Designing a nanobody against a reactive intermediate/imine deaminase

The starting design is a 112-residue nanobody, modelled against a largely helical patch on a reactive intermediate/imine deaminase from a Candidatus Saccharibacteria bacterium. Every structure and binding outcome here is computed, not measured.

Target: MTTQTFGPYSPIRQAGNTYYISGQVGVDPETKQAPADIASQTKQVMRNMQTVLAEAGLQLSDVVKVGIMLRDMADFTIVNETYQTYFEPPRPARSTVAVRELPRVGGENPILVEIEAIAHKSDAGGAQ

Starting design: EVQLVESGGGLVQAGGSLRLSCVASGIAVSIAFLAWYRQPPGNERDWVATIIDDKIAYADSVKGRFTVSRDNAKNTLYLQMNSLEPEDTATYYCWDLSRKIWGQGTLVTVSS

In silico complex, binder last:
């Protein structure tokens, strides 16, 4: 499955054992629309992140750092409530900021949240 | 209009069990973004658990003792509370985090 992009960048880039995942937004790749509310957009962001990770053979448990960009810091608590269902401890290191604007790629709805990530995968093979 | 109505609270002895219900109207619990919160007497509301799709997260203080489930046919969210302790005494609230709607709450009192 081709990972969606909205410009001249890679969805994911590998450098050694470290993977850099581009900021994901809550656009449904089938409908090309973002949901109207912040909780649903956050869910869609996490689903899109899982898709990108899976194409590189990675899981959310491989993510070690997350950057969250919000349109409005008033959404911080609801983003956390949604986000926390996707990560078991130990959770990734994280920064969160509010920004003036996010890309206008959500169709009828503005983009309210964007999440970027860094993942790490050890080459050490166990007896698996 | 979306409404959430909690029930099932009451007095229970320490070590006991209780199941709370949150009946939803105006939205299907199968697709809703739902959580349980509780407010101990004289304190702020504390997060208990959140369910979105098939993913559930629990507060550390209740993990292993409380279980969240849905009954889609009855449009109801449940909180099964086992091994209750006096510290679990609180008013329990159902919360729809996408619509920012609270239920009215149901009181649970755990006696020692």
């Amino acid at each position: 499955m081709t990972t969606q992009t909205f410009g001249p960048y890679s969805p994911i880039r590998q450098a050694g054992n470290t993977y850099y995942i581009s900021g994901q937004v809550g656009v449904d790749p089938e409908t090309k629309q973002a949901p109207a509310d912040i909780a649903s957009q956050t869910k869609q962001v996490m689903r899109n992140m899982q898709t990108v990770l899976a194409e590189a053979g990675l899981q959310l448990s491989d993510v070690v750092k997350v950057g969250i960009m919000l349109r409005d810091m008033a959404d911080f608590t609801i983003v956390n409530e949604t986000y926390q269902t996707y990560f078991e401890p130990p959770r990734p290191a994280r920064s969160t900021v509010a920004v003036r604007e996010l890309p206008r790629v959500g169709g009828e709805n503005p983009i309210l949240v964007e999440i970027e990530a860094i993942a790490h995968k050890s080459d050490a093979g166990g007896a698996q | 209009e979306v409404q959430l109505v909690e029930s099932g609270g009451g007095l229970v002895q320490a070590g006991g069990s209780l199941r709370l219900s949150c009946v939803a109207s105006g939205i299907a619990v199968s697709i809703a973004f739902l959580a349980w919160y509780r407010q101990p007497p004289g304190n702020e509301r504390d997060w208990v658990a959140t369910i979105i799709d098939d993913k559930i997260a629990y507060a550390d203080s209740v993990k292993g003792r409380f279980t969240v489930s849905r009954d889609n046919a009855k449009n109801t969210l449940y909180l099964q509370m086992n091994s209750l302790e006096p510290e679990d005494t609180a008013t329990y609230y159902c919360w729809d985090l996408s619509r920012k709607i609270w239920g009215q709450g149901t009181l649970v009192t755990v006696s020692s």

Numbering runs sequentially along each chain, not by an antibody scheme. The binder's CDR1 loop rests Phe33 on target Ala39, Ser40 and Lys43. CDR2 covers target Thr82, Thr85 and Tyr86, and its Asp53 forms a salt bridge with target Lys43. CDR3 meets target Ile78 and Glu81, while framework residues Tyr37 and Trp47 reach target Glu81 and Gln84, respectively. Each round makes substitutions in the current lead, the best design so far.

1. Q: Binder Lys55 lies against target Thr85 and Tyr86, and binder Ser98 grazes target Asp37 and Ala39. What happens to predicted affinity with lysine 55 to arginine and serine 98 to glutamine? A: It rises, and this becomes the current lead. Arg55 keeps the same partners, while Gln98 rests on target Asp37 and hydrogen-bonds to Ser40. Glutamine's longer reach may help, though neither substitution is tested alone.

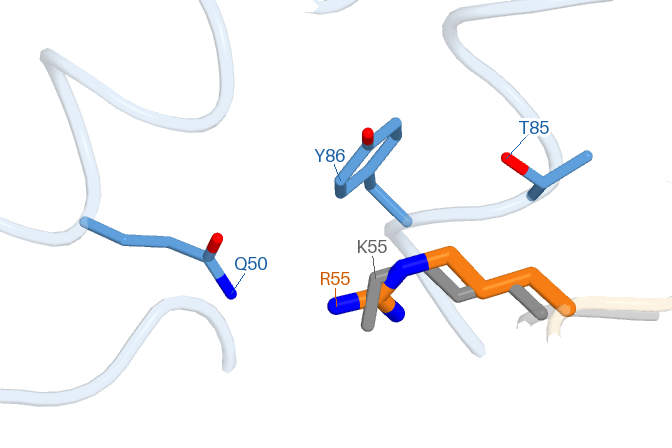
Lysine 55 to arginine near target Gln50, Thr85 and Tyr86, with the old side chain gray, the new one orange and target residues blue. In every panel, a dashed line is a polar contact in that particular model; only those that persist from model to model count as bonds in the text.

2. Q: Binder Ala35 skims target Glu81, Gln98 meets target Asp37 and Ser40, and Lys100 touches target Ile78. Would alanine 35 to methionine, glutamine 98 to asparagine and lysine 100 to arginine be expected to raise or lower binding? A: Lower it sharply, so the lead stands. No reliable pose emerges. Methionine may crowd the interface, or the shorter asparagine may miss target Ser40.

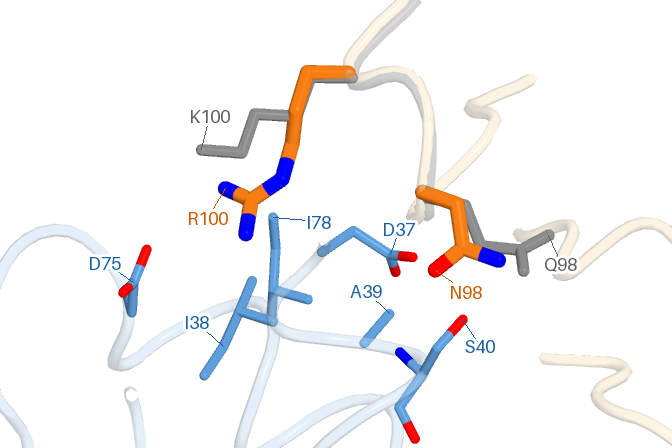
Lysine 100 to arginine and glutamine 98 to asparagine, overlaid on the earlier pose near target Asp37, Ser40 and Ile78.

3. Q: Binder Phe33 contacts target Ala39, Ser40 and Lys43, and Leu97 contacts target Ile78 and Glu81. Are phenylalanine 33 to isoleucine and leucine 97 to tyrosine positive, negative or null for predicted affinity? A: Strongly positive, and both carry forward. Ile33 keeps target Ala39 and Lys43. Tyr97 spans target Ala39, Ile78 and Glu81 and hydrogen-bonds to Glu81, while binder Trp95 loses its bond to that residue. Binder Trp47 and Thr50 gain contacts, and Lys100 leaves target Ile78. A ring tipped with a hydroxyl plausibly suits this mix of nonpolar and acidic neighbors.

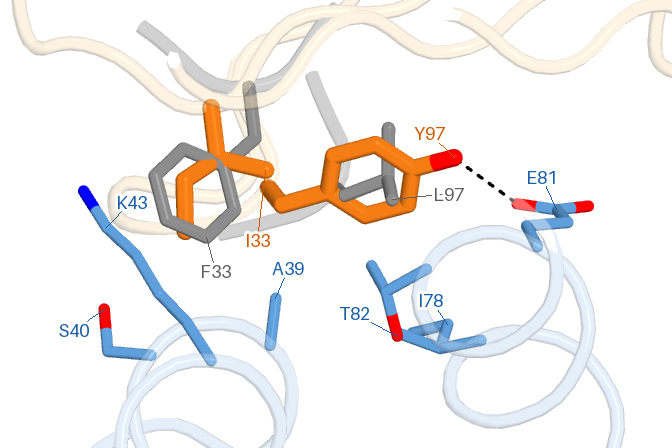
Leucine 97 to tyrosine and phenylalanine 33 to isoleucine near target Ala39, Lys43, Ile78 and Glu81.

4. Q: Binder Ile33 touches target Ala39 and Lys43, and Tyr97 touches target Ala39, Ile78 and Glu81. Is predicted binding lost with isoleucine 33 to methionine and tyrosine 97 to isoleucine? A: Yes, it declines steeply, and neither is kept. Met33 adds target Thr82, but Ile97 loses Ala39 and cannot hydrogen-bond to Glu81 through its side chain. Binder Trp95 regains its bond, apparently without compensating, and Trp47 and Thr50 shed contacts.

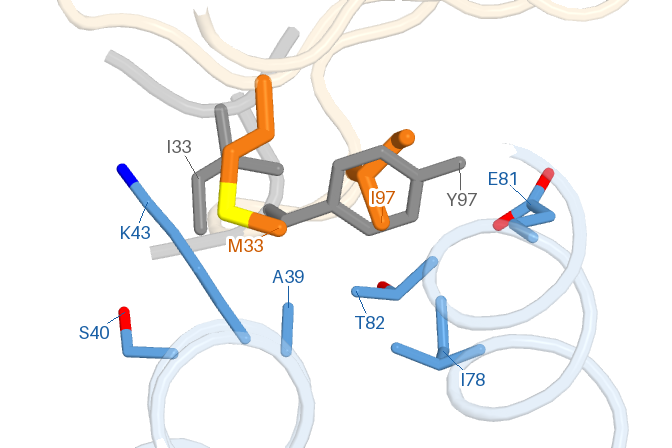
Tyrosine 97 to isoleucine and isoleucine 33 to methionine near target Ala39, Glu81 and Thr82.

5. Q: Binder Ile33 meets target Ala39 and Lys43, Tyr97 bonds to target Glu81, and Gln98 bonds to target Ser40. Could isoleucine 33 to aspartate, tyrosine 97 to leucine and glutamine 98 to serine cost some grip? A: Yes, the predicted grip loosens greatly, and the lead stays. Asp33 forms a salt bridge with target Lys43, and Ser98 hydrogen-bonds to target Asp37 and Ser40. Leu97, however, loses target Ile78 and the Glu81 bond. The new polar links seem not to repay what is lost.

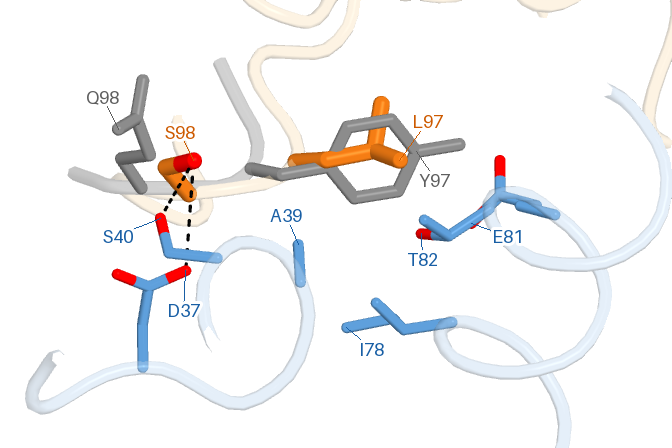
Tyrosine 97 to leucine and glutamine 98 to serine near target Asp37, Ser40, Ile78 and Glu81.

6. Q: Binder Ile31 brushes target Lys43, and Tyr97 bonds to target Glu81. What happens to modelled affinity with isoleucine 31 to leucine and tyrosine 97 to isoleucine? A: It falls far below the lead's. Leu31 stays peripheral. Ile97 keeps tyrosine's neighbors but not its hydrogen bond, and binder Trp47 and Thr50 again lose contacts. This points to tyrosine's loss as the likelier cause.

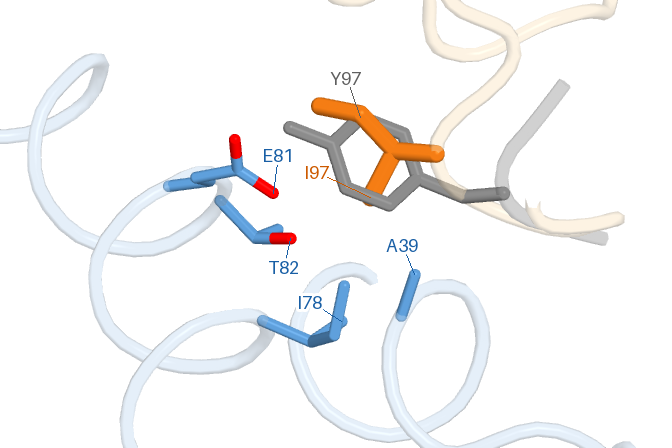
Tyrosine 97 to isoleucine near target Ala39, Ile78, Glu81 and Thr82.

7. Q: Binder Asp53 pairs with target Lys43 and Arg47, and Arg55 lies on target Thr85 and Tyr86. Should aspartate 53 to glutamate and arginine 55 to glycine raise or lower predicted binding? A: Lower it greatly, and both are dropped. The binder's placement becomes uncertain. Glycine removes a contacting side chain, and the longer glutamate may misplace the charge.

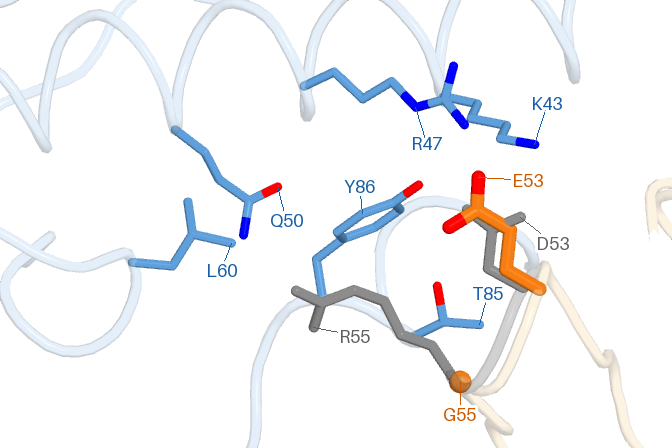
Arginine 55 to glycine and aspartate 53 to glutamate, overlaid on the earlier pose near target Lys43, Arg47, Thr85 and Tyr86.

8. Q: Binder Ile33 rests on target Ala39 and Lys43, and Tyr58 grazes target Gln84. How do isoleucine 33 to asparagine and tyrosine 58 to valine rate for predicted affinity? A: Strongly negative, leaving the lead unchanged. Asn33 trades its packing for a hydrogen bond to target Ser40, Val58 remains marginal, and binder Thr50 and Ile52 lose contacts. As in round 5, a polar residue at 33 seems a poor exchange.

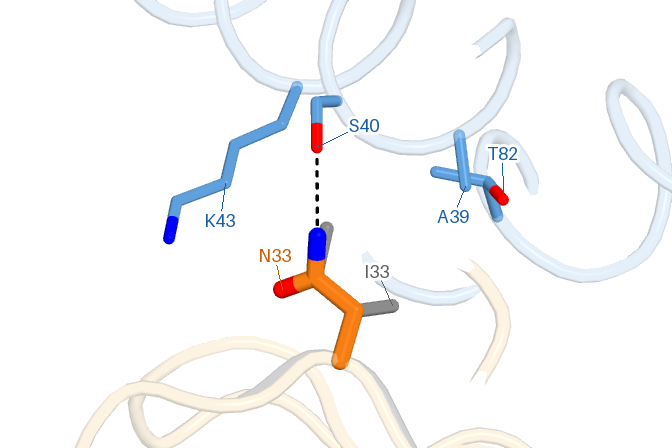
Isoleucine 33 to asparagine near target Ala39, Ser40 and Lys43.

9. Q: Binder Ile33 touches target Ala39 and Lys43, Ile52 touches target Lys43, Thr82 and Thr85, and Ile56 skims target Thr85. Is predicted binding lost with isoleucine 33 to methionine, isoleucine 52 to valine and isoleucine 56 to glutamine? A: No, it is gained, making this the current lead. Met33 extends to target Thr82, Val52 retains only Thr82, and Gln56 stays marginal. Binder Tyr97 trades target Ala39 for Thr82, while Thr50 loses target Glu81 and Thr82. Smaller valine may make room for methionine. The gain also suggests that Ile97 was the problem in round 4.

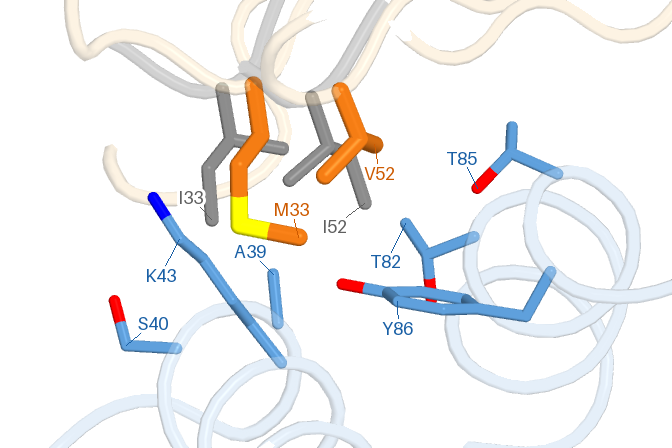
Isoleucine 33 to methionine and isoleucine 52 to valine near target Ala39, Lys43, Thr82 and Thr85.

10. Q: Binder Val52 touches target Thr82, and Arg55 touches target Thr85 and Tyr86. Could valine 52 to serine and arginine 55 to proline weaken the grip? A: Yes, the predicted grip loosens severely, and the lead holds. No dependable complex forms in the model. Serine gives up nonpolar surface, and proline may distort CDR2.

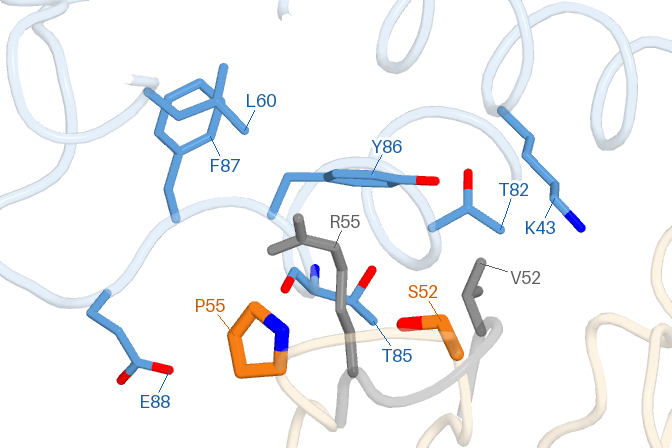
Valine 52 to serine and arginine 55 to proline, overlaid on the earlier pose near target Thr82, Thr85 and Tyr86.

11. Q: Binder Thr50 meets target Thr85, and Val52 meets target Thr82. What happens to computed affinity with threonine 50 to aspartate and valine 52 to alanine? A: It plunges, and neither is kept. The pose is unresolved, but aspartate could be repelled by target Glu81, and alanine may leave a gap.

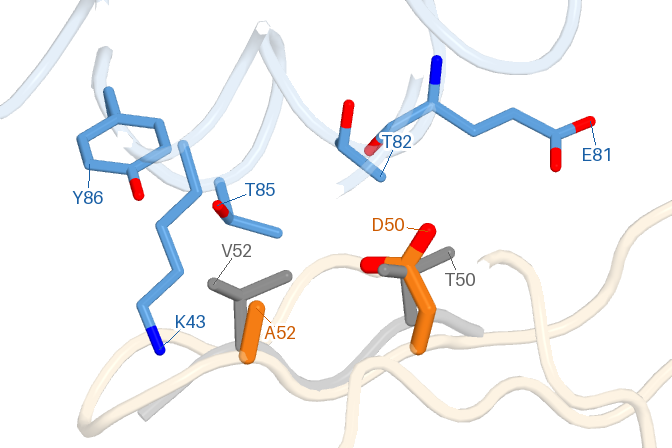
Valine 52 to alanine and threonine 50 to aspartate, overlaid on the earlier pose near target Glu81, Thr82 and Thr85.

12. Q: Binder Ala57 contacts target Gln84 and Thr85, and Tyr97 contacts target Ile78, Glu81 and Thr82. Would alanine 57 to proline and tyrosine 97 to tryptophan be expected to raise or lower binding? A: Lower it drastically, so the lead stays. The model cannot place the binder with confidence. Proline may strain the backbone, while tryptophan is bulkier and lacks the hydroxyl.

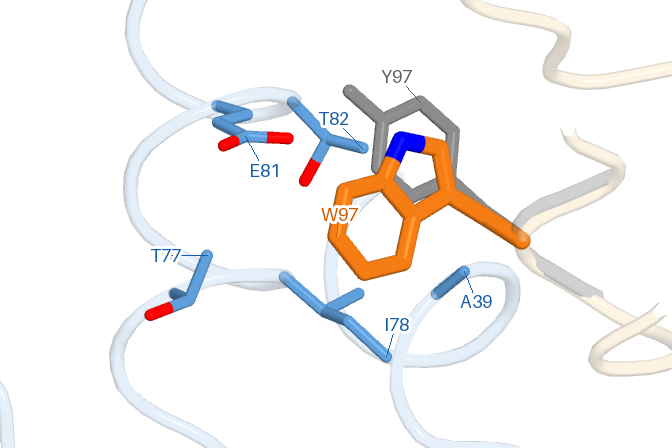
Tyrosine 97 to tryptophan, overlaid on the earlier pose near target Ile78, Glu81 and Thr82.

13. Q: Binder Arg55 rests on target Thr85 and Tyr86, and Tyr58 brushes target Gln84. How do arginine 55 to isoleucine and tyrosine 58 to glycine rate for predicted affinity? A: Heavily negative, and both are discarded. No trustworthy pose remains. Branched isoleucine may lack arginine's reach, and glycine may destabilize the binder's own strand.

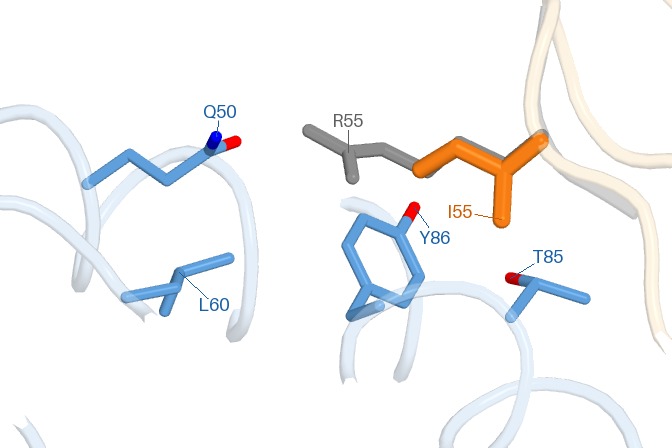
Arginine 55 to isoleucine, overlaid on the earlier pose near target Thr85 and Tyr86.

14. Q: With binder Arg55 still on target Thr85 and Tyr86, and Tyr58 near target Gln84, is predicted binding lost with arginine 55 to tyrosine and tyrosine 58 to tryptophan? A: Yes, it declines sharply, and the lead stands. The docking is uncertain, so contacts offer no explanation. Rigid rings may fit poorly here.

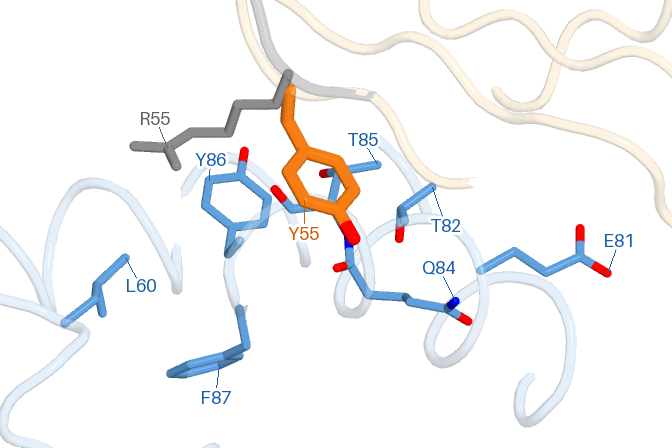
Arginine 55 to tyrosine, overlaid on the earlier pose near target Gln84, Thr85 and Tyr86.

15. Q: Binder Thr50 touches target Thr85, Ala57 touches target Gln84 and Thr85, and Tyr58 skims Gln84. Could threonine 50 to serine, alanine 57 to leucine and tyrosine 58 to arginine cost some grip? A: Yes, a great deal in the prediction, and none is retained. No convincing pose appears. Leucine may be too large where alanine already meets the helix, though all three remain suspects.

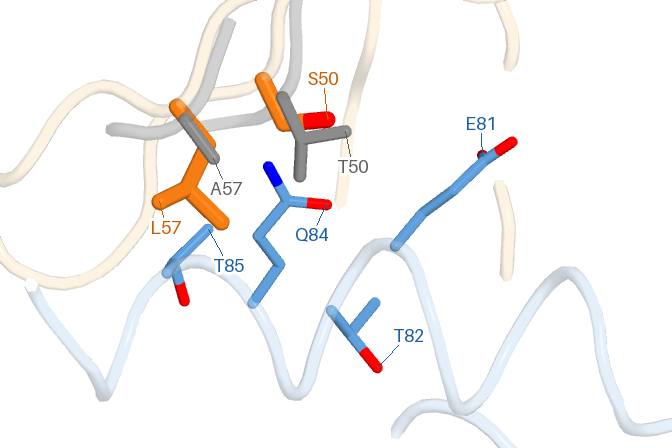
Alanine 57 to leucine and threonine 50 to serine, overlaid on the earlier pose near target Gln84 and Thr85.

16. Q: Binder Thr50, Val52 and Tyr97 together cover target Ile78, Glu81, Thr82 and Thr85. What happens to predicted affinity with threonine 50 to lysine, valine 52 to histidine and tyrosine 97 to asparagine? A: It drops far below the lead's, with no settled pose. Lysine and histidine may crowd the helix, and asparagine lacks the ring's packing surface.

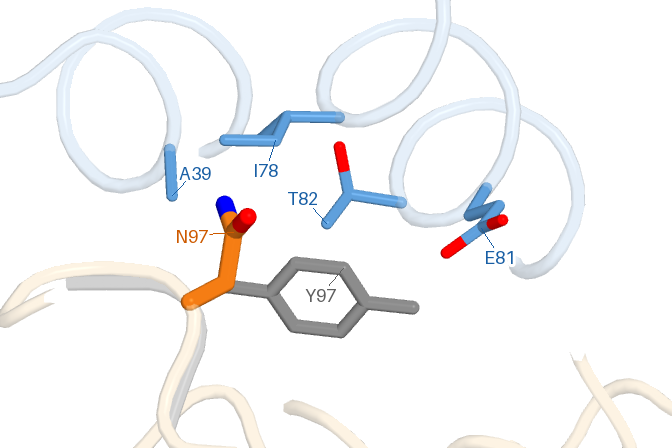
Tyrosine 97 to asparagine, overlaid on the earlier pose near target Ile78, Glu81 and Thr82.

17. Q: Binder Arg55 contacts target Thr85 and Tyr86, and Gln56 grazes Thr85. Should arginine 55 to tyrosine and glutamine 56 to leucine raise or lower modelled binding? A: Lower it steeply, so both are dropped. The placement is again unreliable. Tyr55, shared with round 14, is the likelier cause.

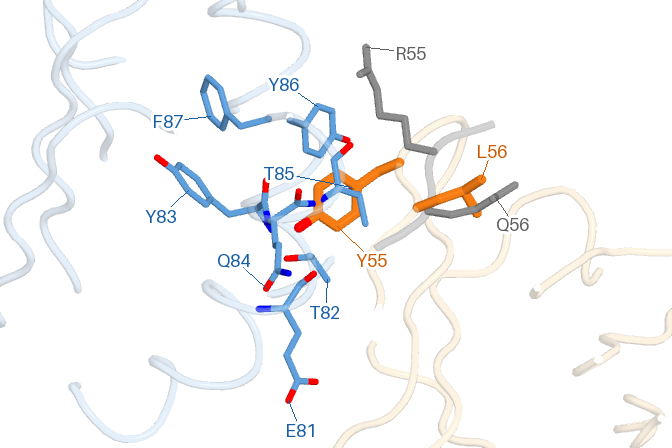
Arginine 55 to tyrosine and glutamine 56 to leucine, overlaid on the earlier pose near target Thr85 and Tyr86.

18. Q: Binder Tyr97 bonds to target Glu81, and Gln98 meets target Asp37 and Ser40. How do tyrosine 97 to tryptophan and glutamine 98 to tyrosine rate for predicted affinity? A: Strongly negative, and the lead is unchanged. No clear binding mode emerges. Enlarging both residues may overcrowd CDR3 and disrupt its hydrogen bonds.

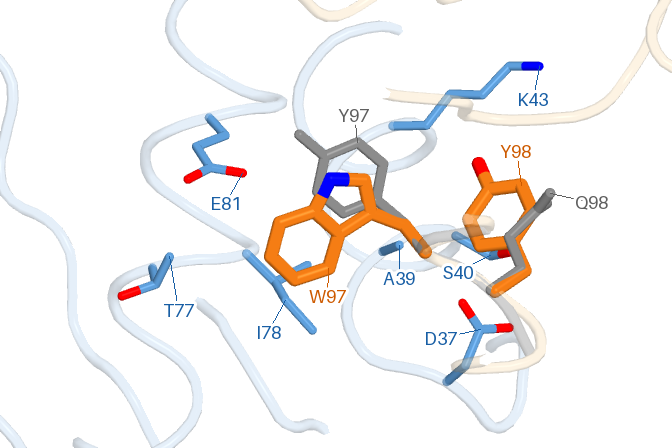
Tyrosine 97 to tryptophan and glutamine 98 to tyrosine, overlaid on the earlier pose near target Asp37, Ser40 and Glu81.

The best design is the lead from round 9, carrying Met33, Val52, Arg55, Gln56, Tyr97 and Gln98. It is predicted to bind far better than the start, with a confidently modelled interface, although binder Lys63 sits near the like-charged target Arg91.

Final design: EVQLVESGGGLVQAGGSLRLSCVASGIAVSIAMLAWYRQPPGNERDWVATIVDDRQAYADSVKGRFTVSRDNAKNTLYLQMNSLEPEDTATYYCWDYQRKIWGQGTLVTVSS

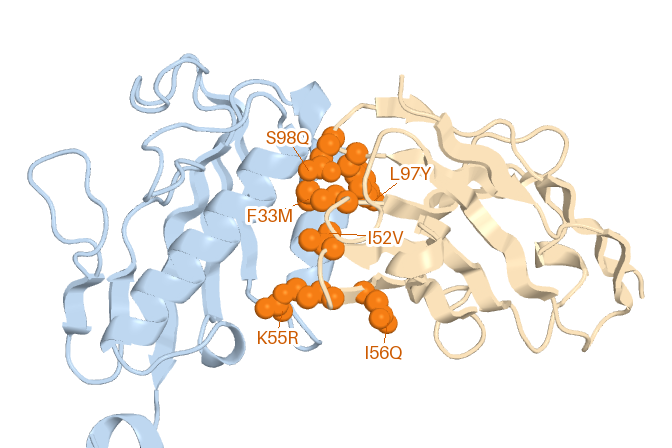
The final complex, with the target pale blue, the binder pale orange and side chains that differ from the start as orange spheres.

What does this target want? The predictions favor tyrosine at binder position 97, covering target Ile78 and Thr82 and hydrogen-bonding to Glu81. They favor a nonpolar methionine or isoleucine at 33 against target Ala39 and Lys43, and a long, positive side chain at 55 over target Thr85 and Tyr86. Binder Asp53 pairs with target Lys43, Gln98 reaches target Ser40, and framework Tyr37 and Trp47 support the contact at target Glu81. Compact Thr50, Val52 and Ala57 suit the close approach to the target helix.

The predictions disfavor replacing binder Tyr97, putting polar residues at 33, and introducing proline, glycine, extra bulk or a charge at 50 into the contacting stretch of CDR2. Since substitutions always come in groups, these preferences are inferences, firmest where they recur across rounds.